Side-chain substitutions in a minibinder against a Frankiaceae tetratricopeptide repeat protein

The target is a tetratricopeptide repeat protein from Frankiaceae, or possibly one domain of it: EVSTDLNNLALALQDLGRAGEALPLFQRALTIDEAVYGPDHPEVATALNNLALALQDLGRAGEALPLFQRALTIAEAVYGPDHP

The starting design is a 68-residue minibinder: MEIEELKEEVKEAFRELKRLAEKKGDDPSLYRFLESMENVFRRSYNEELLEFALKVLKKIADRLEKKS

Here is the predicted structure of the unmutated complex.
Amino acid sequence: EVSTDLNNLALALQDLGRAGEALPLFQRALTIDEAVYGPDHPEVATALNNLALALQDLGRAGEALPLFQRALTIAEAVYGPDHP
Amino acid sequence: MEIEELKEEVKEAFRELKRLAEKKGDDPSLYRFLESMENVFRRSYNEELLEFALKVLKKIADRLEKKS
Repeated sequence: EVSTDLNNLALALQDLGRAGEALPLFQRALTIDEAVYGPDHPEVATALNNLALALQDLGRAGEALPLFQRALTIAEAVYGPDHP
Repeated sequence: MEIEELKEEVKEAFRELKRLAEKKGDDPSLYRFLESMENVFRRSYNEELLEFALKVLKKIADRLEKKS
């Protein structure tokens, strides 16, 4: 699966300290996961976390924060007991 | 609450949630999410994010316990 391969490559780049090269791959993986699973799926939440971690490593925490929040919101909707 | 106390509470919430997820025999997507989110909180000192995360993690744990 292309999104899985992109995530694996991006994670390896990030582990090598190459977050700037990892970032576009995480973004592509997120876009694919959104198309495949829909925007509110746990796999999308995981992709959001991975993208946000790369942004944080690049010192772009302001851009990372809303992605982390979106990932948590998805998890709450899917796994939490409530709907409003 | 001090940031280190908050991080410890989040860490404990992850520990409890992983235990519940393993016991329920469960959803691989949940496990992958928990692993990715645990990495976030290990490195984060953002109080707002940690507080939000703690709220969400506790809600999920409550749901998993009620479904036992």

The site is a largely helical face of the target, covered by the binder's second and third helices. In the middle, binder F33, M37, V40, L49, F52 and V56 meet a nonpolar patch that includes target A45, L53, F68, L72 and A75. Toward one end, binder D27, L30, I60 and R63 gather around target Y79. Binder R32 and K59 form salt bridges with target E43 and E76, respectively.

All structures and outcomes here are computed predictions, untested by experiment. Each candidate makes substitutions in the current lead, the best binder up to that point.

The first candidate changes S to H at position 29 and L to F at position 30, and predicted affinity is about the same. Binder H29 keeps serine's hydrogen bond to target E43 and adds contact with target H41, while F30 lies against target Y79 as leucine does. The larger side chains bring no net benefit together, so the starting design remains the current lead.

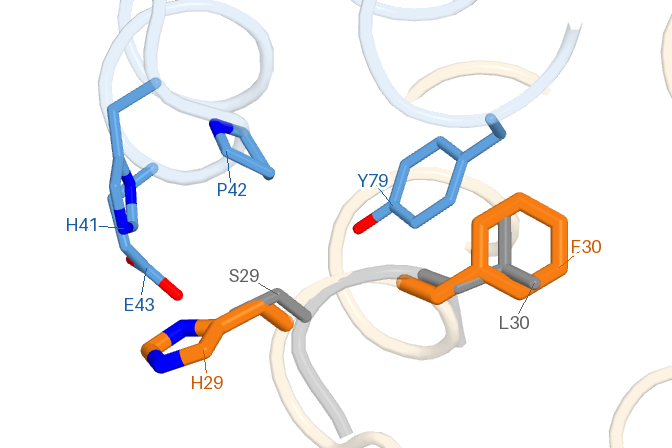
S to H at position 29 and L to F at position 30, with old side chains gray, new ones orange, and target H41, P42, E43 and Y79 blue. Each close-up shows one of several predicted models, with close polar atoms joined by dashes; a bond that most other predictions lack is treated as absent in the text.

Pairing S to H at position 29 with R to K at position 43 gives higher predicted affinity. The histidine again spreads across target H41, P42 and E43. Binder R43 only grazes target Q56 and D57, whereas K43 forms a salt bridge with D57. The shorter lysine may place its charge better, although neither substitution is tested alone. This candidate becomes the current lead.

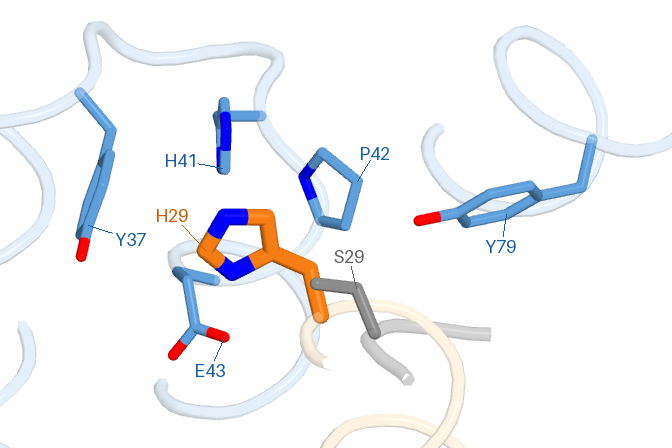
S to H at position 29, with target Y37, H41, P42, E43 and Y79.

With L to F at position 30 and K to R at position 59, predicted affinity is lower. Binder F30 retains the contact and backbone hydrogen bond with target Y79, and R59 retains the salt bridge to target E76. The contacts do not explain the decline, and neither substitution is kept.

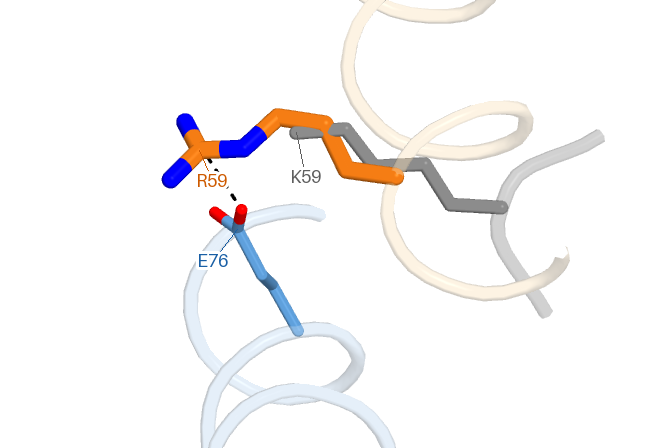
K to R at position 59, beside target E76.

The next candidate takes S to D at position 36 and R to L at position 63. Its predicted affinity is much lower. It cannot be placed reliably on the target, so only the old contacts offer clues. Binder S36 hydrogen bonds to target N49, and R63 to the backbone of target P81. Aspartate may bring a charge into a tight space, and leucine's side chain cannot make arginine's hydrogen bond. Either could be responsible.

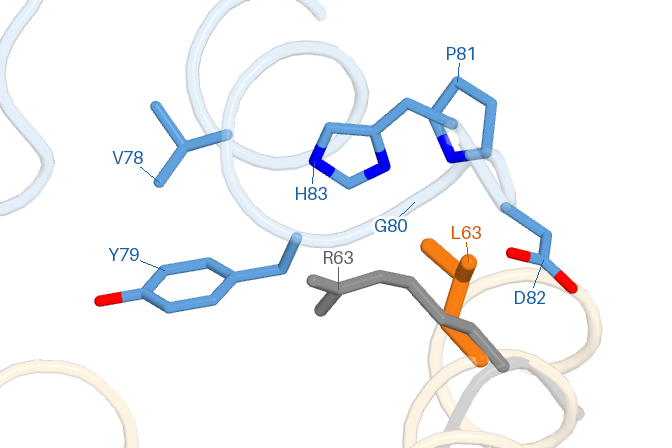
R to L at position 63, overlaid on the current lead's pose, with target V78 through H83.

Predicted affinity is lower for L to W at position 30 combined with F to M at position 33. Binder W30 reaches target V78 but gives up the backbone hydrogen bond to target Y79, and binder D27 loses its hold on that tyrosine too. M33 still meets target A45 and A75, trading A71 for P42. Disturbance around the tyrosine and loss of the phenyl ring are both plausible costs.

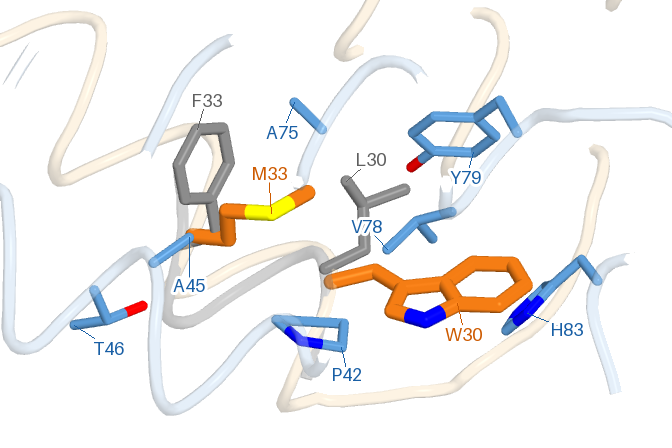
L to W at position 30 and F to M at position 33, near target P42, A45, A75, V78 and Y79.

Changing H to L at position 29 and F to I at position 52 lowers predicted affinity. Binder L29 stays against target P42 and E43, but loses the hydrogen bond to E43 and the contact with H41. I52 only skims target L72, where F52 rests on both Q69 and L72. Binder F33 also loses its backbone hydrogen bond to target T46, so the cost may be spread over several places.

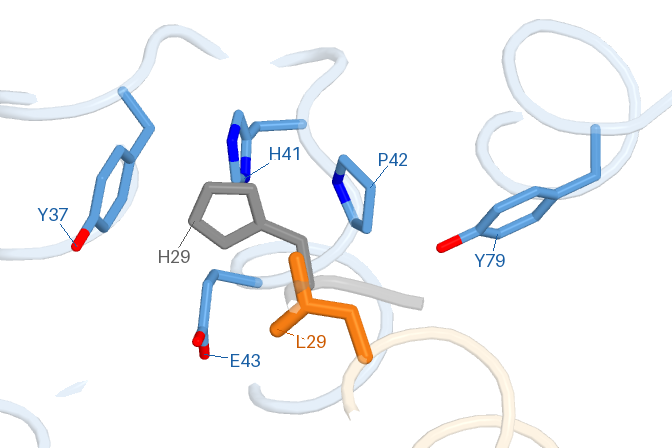
H to L at position 29, among target Y37, H41, P42, E43 and Y79.

For N to R at position 39 with S to V at position 44, predicted affinity is higher. Binder N39 leans on target L53, while the longer arginine hydrogen bonds to target Q14 and N50. In the loop after the second helix, V44 settles against target Q56 and F68, where serine makes only a glancing contact with Q56. Both the polar and the nonpolar additions may help, and both pass into the current lead.

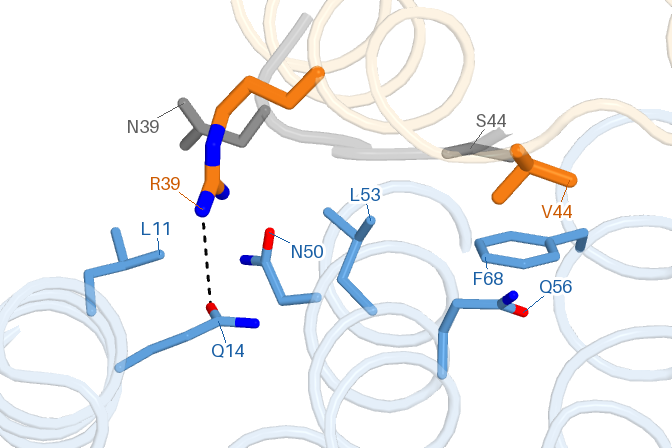
N to R at position 39 and S to V at position 44, with target L11, Q14, N50, L53, Q56 and F68.

Substituting K to R at position 7 and F to R at position 52 leaves predicted affinity essentially unchanged. Position 7, in the binder's first helix, has no persistent target contact either way. R52 still lies along target L72, and adds hydrogen bonds to target Q69 and T73 and a salt bridge to E76. These may only offset the loss of the ring and the cost of drawing a charge out of water. The current lead stands.

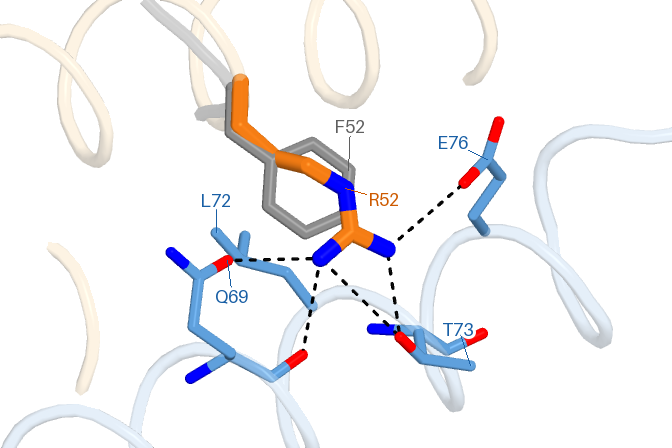
F to R at position 52, facing target Q69, L72, T73 and E76.

A candidate with L to K at position 30 and F to L at position 33 has lower predicted affinity. Binder K30 preserves the backbone hydrogen bond to target Y79, but L33 loses the one to target T46, along with contact with A71. Binder D27 also lets go of target Y79. Both candidates that replace F33 fare worse, suggesting that its ring suits this alanine-lined surface, though both alter position 30 as well.

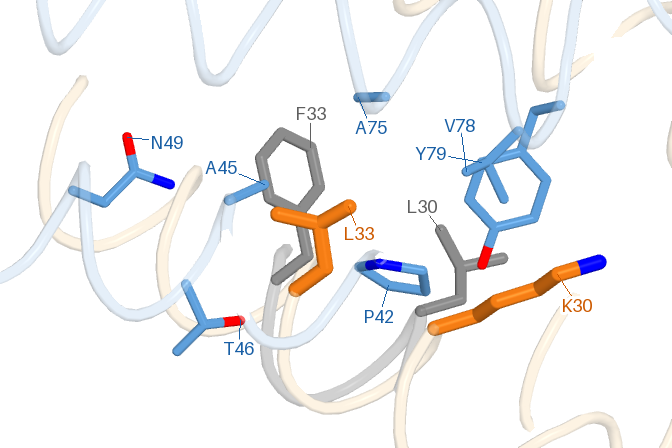
L to K at position 30 and F to L at position 33, near target A45, T46, A75, V78 and Y79.

Next come R to S at position 32 and E to F at position 48, with little change in predicted affinity. Binder S32 gives up the salt bridge to target E43 and merely brushes T46. F48 finds no lasting partner, and E48 is itself only marginally in reach of target Q69. The salt bridge therefore seems dispensable here, but the pair is not adopted.

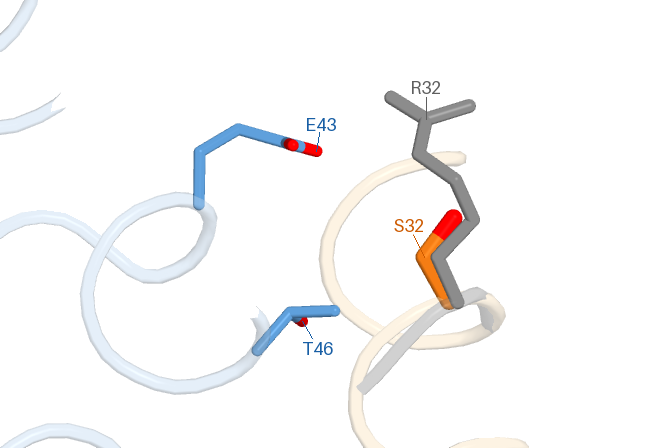
R to S at position 32, with target E43 and T46.

Combining D to M at position 26 with L to F at position 30 yields higher predicted affinity. Binder D26 has no regular contact with the target, whereas M26 rests against target Y79, which F30 also contacts while keeping the backbone hydrogen bond. Binder R63 gains a hydrogen bond to the backbone of target P81. Since F30 brings no gain in its earlier pairings, methionine's nonpolar cover for the tyrosine is an appealing explanation, but the two may act together. Both join the current lead.

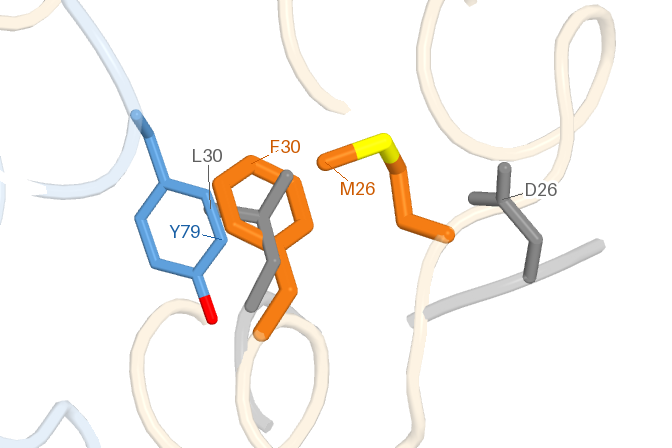
D to M at position 26 and L to F at position 30, around target Y79.

When H to N at position 29 accompanies K to L at position 55, predicted affinity is much lower. Binder H29 sits against target Y37, H41 and E43 and hydrogen bonds to E43, while the smaller asparagine makes only faint contact in that area. The hydrogen bond from binder D27 to target Y79 also disappears. Neither residue at position 55 engages the target, which points toward the histidine's loss, although an effect of L55 on the binder itself remains possible.

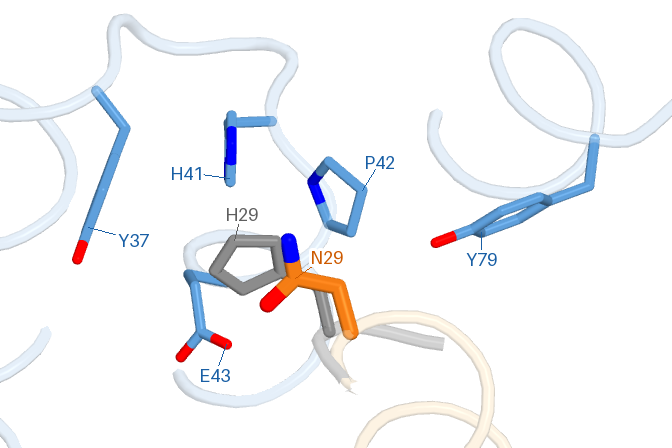
H to N at position 29, beside target Y37, H41, P42, E43 and Y79.

Changing D to Y at position 27 and V to W at position 40 sends predicted affinity far lower. Binder Y27 loses aspartate's hydrogen bond to target Y79 and finds nothing in its place. W40 keeps contact with target L53 and F68 but loses N49, and binder H29 trades its hydrogen bond to target E43 for one to Y79. Tryptophan may be too bulky for valine's place, the loop may need its aspartate, or both.

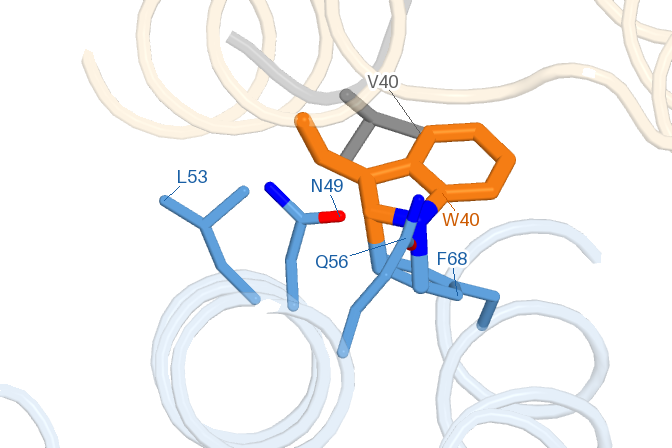
V to W at position 40, with target N49, L53, Q56 and F68.

Predicted affinity holds roughly level with F to R at position 52 and A to S at position 53. Binder R52 again makes polar contacts with target Q69, T73 and E76 while lying on L72, and S53 touches target L72 as alanine does. Arginine once more looks like an even trade for phenylalanine, and the current lead keeps F52 and A53.

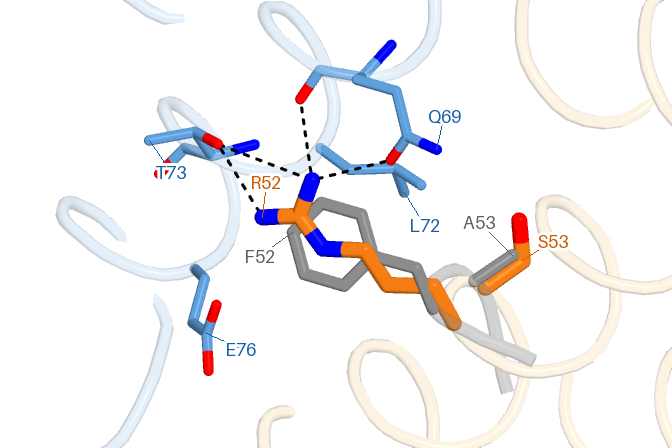
F to R at position 52 and A to S at position 53, opposite target Q69, L72, T73 and E76.

Together, K to H at position 43 and F to T at position 52 give lower predicted affinity. Binder H43, shorter than lysine and usually neutral, loses the salt bridge to target D57, though it gains a backbone hydrogen bond with Q56. T52 reaches target L72 but not Q69. The hydrogen bonds from binder D27 to target Y79 and from binder R39 to target N50 also go, so no single loss can be blamed.

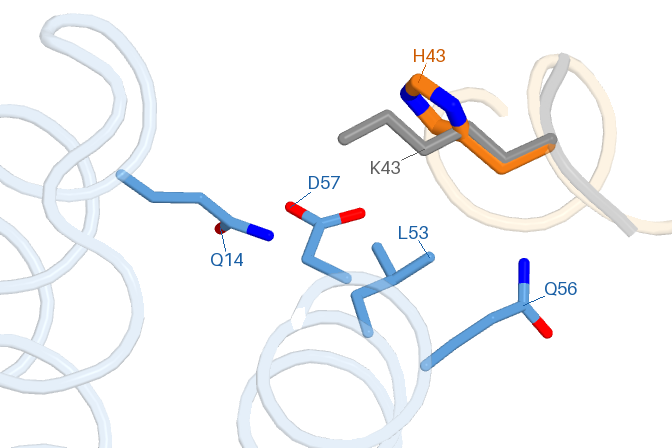
K to H at position 43, near target Q14, L53, Q56 and D57.

The candidate carrying R to L at position 39 and E to Y at position 48 comes out lower in predicted affinity. Binder L39 exchanges the hydrogen bond to target N50 for nonpolar contact with L53, and Y48 makes no sustained contact. Since an aromatic residue at position 48 is tolerated in an earlier pairing, losing arginine's polar reach seems the likelier cause.

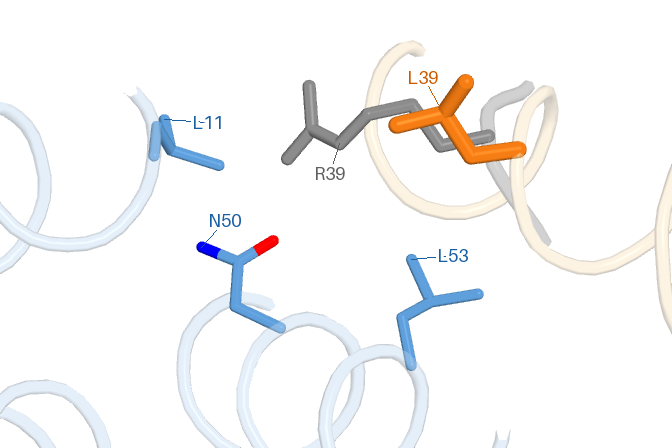
R to L at position 39, with target L11, N50 and L53.

With V to T at position 44 and F to W at position 52, predicted affinity is sharply lower. Threonine resembles valine in shape but is more polar, and binder T44 loses contact with target F68. W52 meets the same target residues as phenylalanine, Q69 and L72, yet binder D27 and R63 lose their hydrogen bonds to target Y79 and the P81 backbone. The larger ring may shift the binder, compounding the lost nonpolar contact.

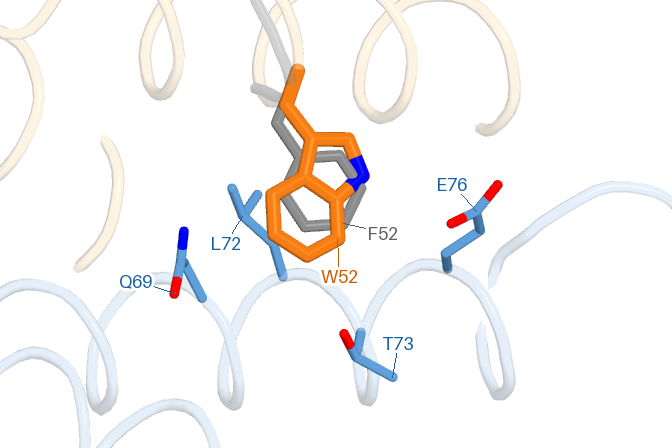
F to W at position 52, against target Q69, L72, T73 and E76.

Substituting R to Q at position 39 and K to S at position 43 results in much lower predicted affinity. Binder Q39 loses the hydrogen bond to target N50 and hardly reaches L53. S43 hydrogen bonds to target Q56 but gives up the D57 salt bridge and the contact with L53. This edge of the site appears to prefer long, positively charged side chains to shorter neutral ones.

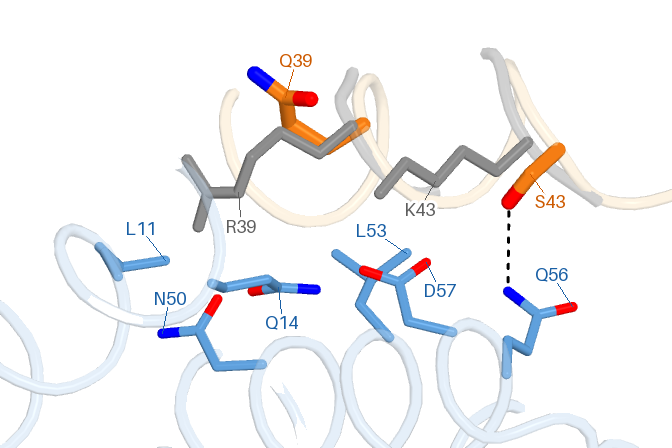
R to Q at position 39 and K to S at position 43, with target Q14, N50, L53, Q56 and D57.

The best design overall carries M26, H29, F30, R39, K43 and V44, with a confidently modelled interface and much higher predicted affinity than the start. Its sequence is: MEIEELKEEVKEAFRELKRLAEKKGMDPHFYRFLESMERVFRKVYNEELLEFALKVLKKIADRLEKKS

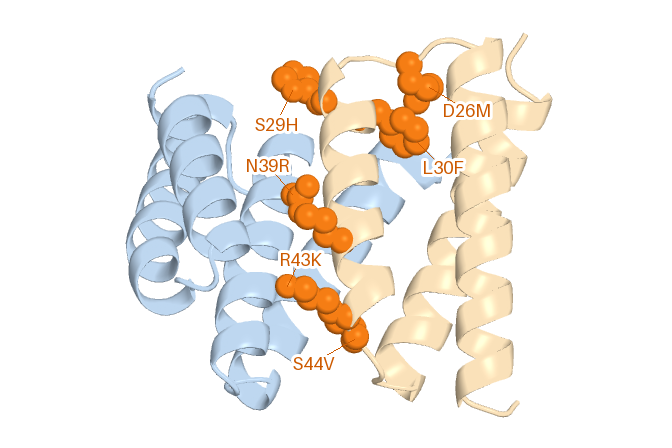
The whole final complex, with the target pale blue, the binder pale orange and side chains that differ from the start as orange spheres.

The predictions favor a closely fitted nonpolar center with polar contacts around it, though paired substitutions make each position's preference an inference. In the center, that means binder F33 over target A45 and A75, and compact valines at binder positions 40 and 44 against target F68. Binder position 52 is best served by phenylalanine or arginine spanning target Q69 and L72. Binder M37, L49, V56 and I60 complete this surface, but no candidate varies them.

Around target Y79, the predictions favor binder M26 and F30 together as nonpolar cover, with D27 supplying a hydrogen bond. Nearby, histidine at binder position 29 offers both a ring for target H41 and a hydrogen bond for E43. At the other end, binder R39 and K43 provide the length and charge to reach target N50 and D57. Binder S36, K59 and R63 are worth retaining for their polar contacts with target N49, E76 and the P81 backbone, while binder positions 7, 32, 48 and 53 appear more forgiving.

The predictions argue against tryptophan at binder positions 30, 40 and 52, against smaller side chains at 29, 33 and 52, and against removing the positive charges at 39, 43 and 63.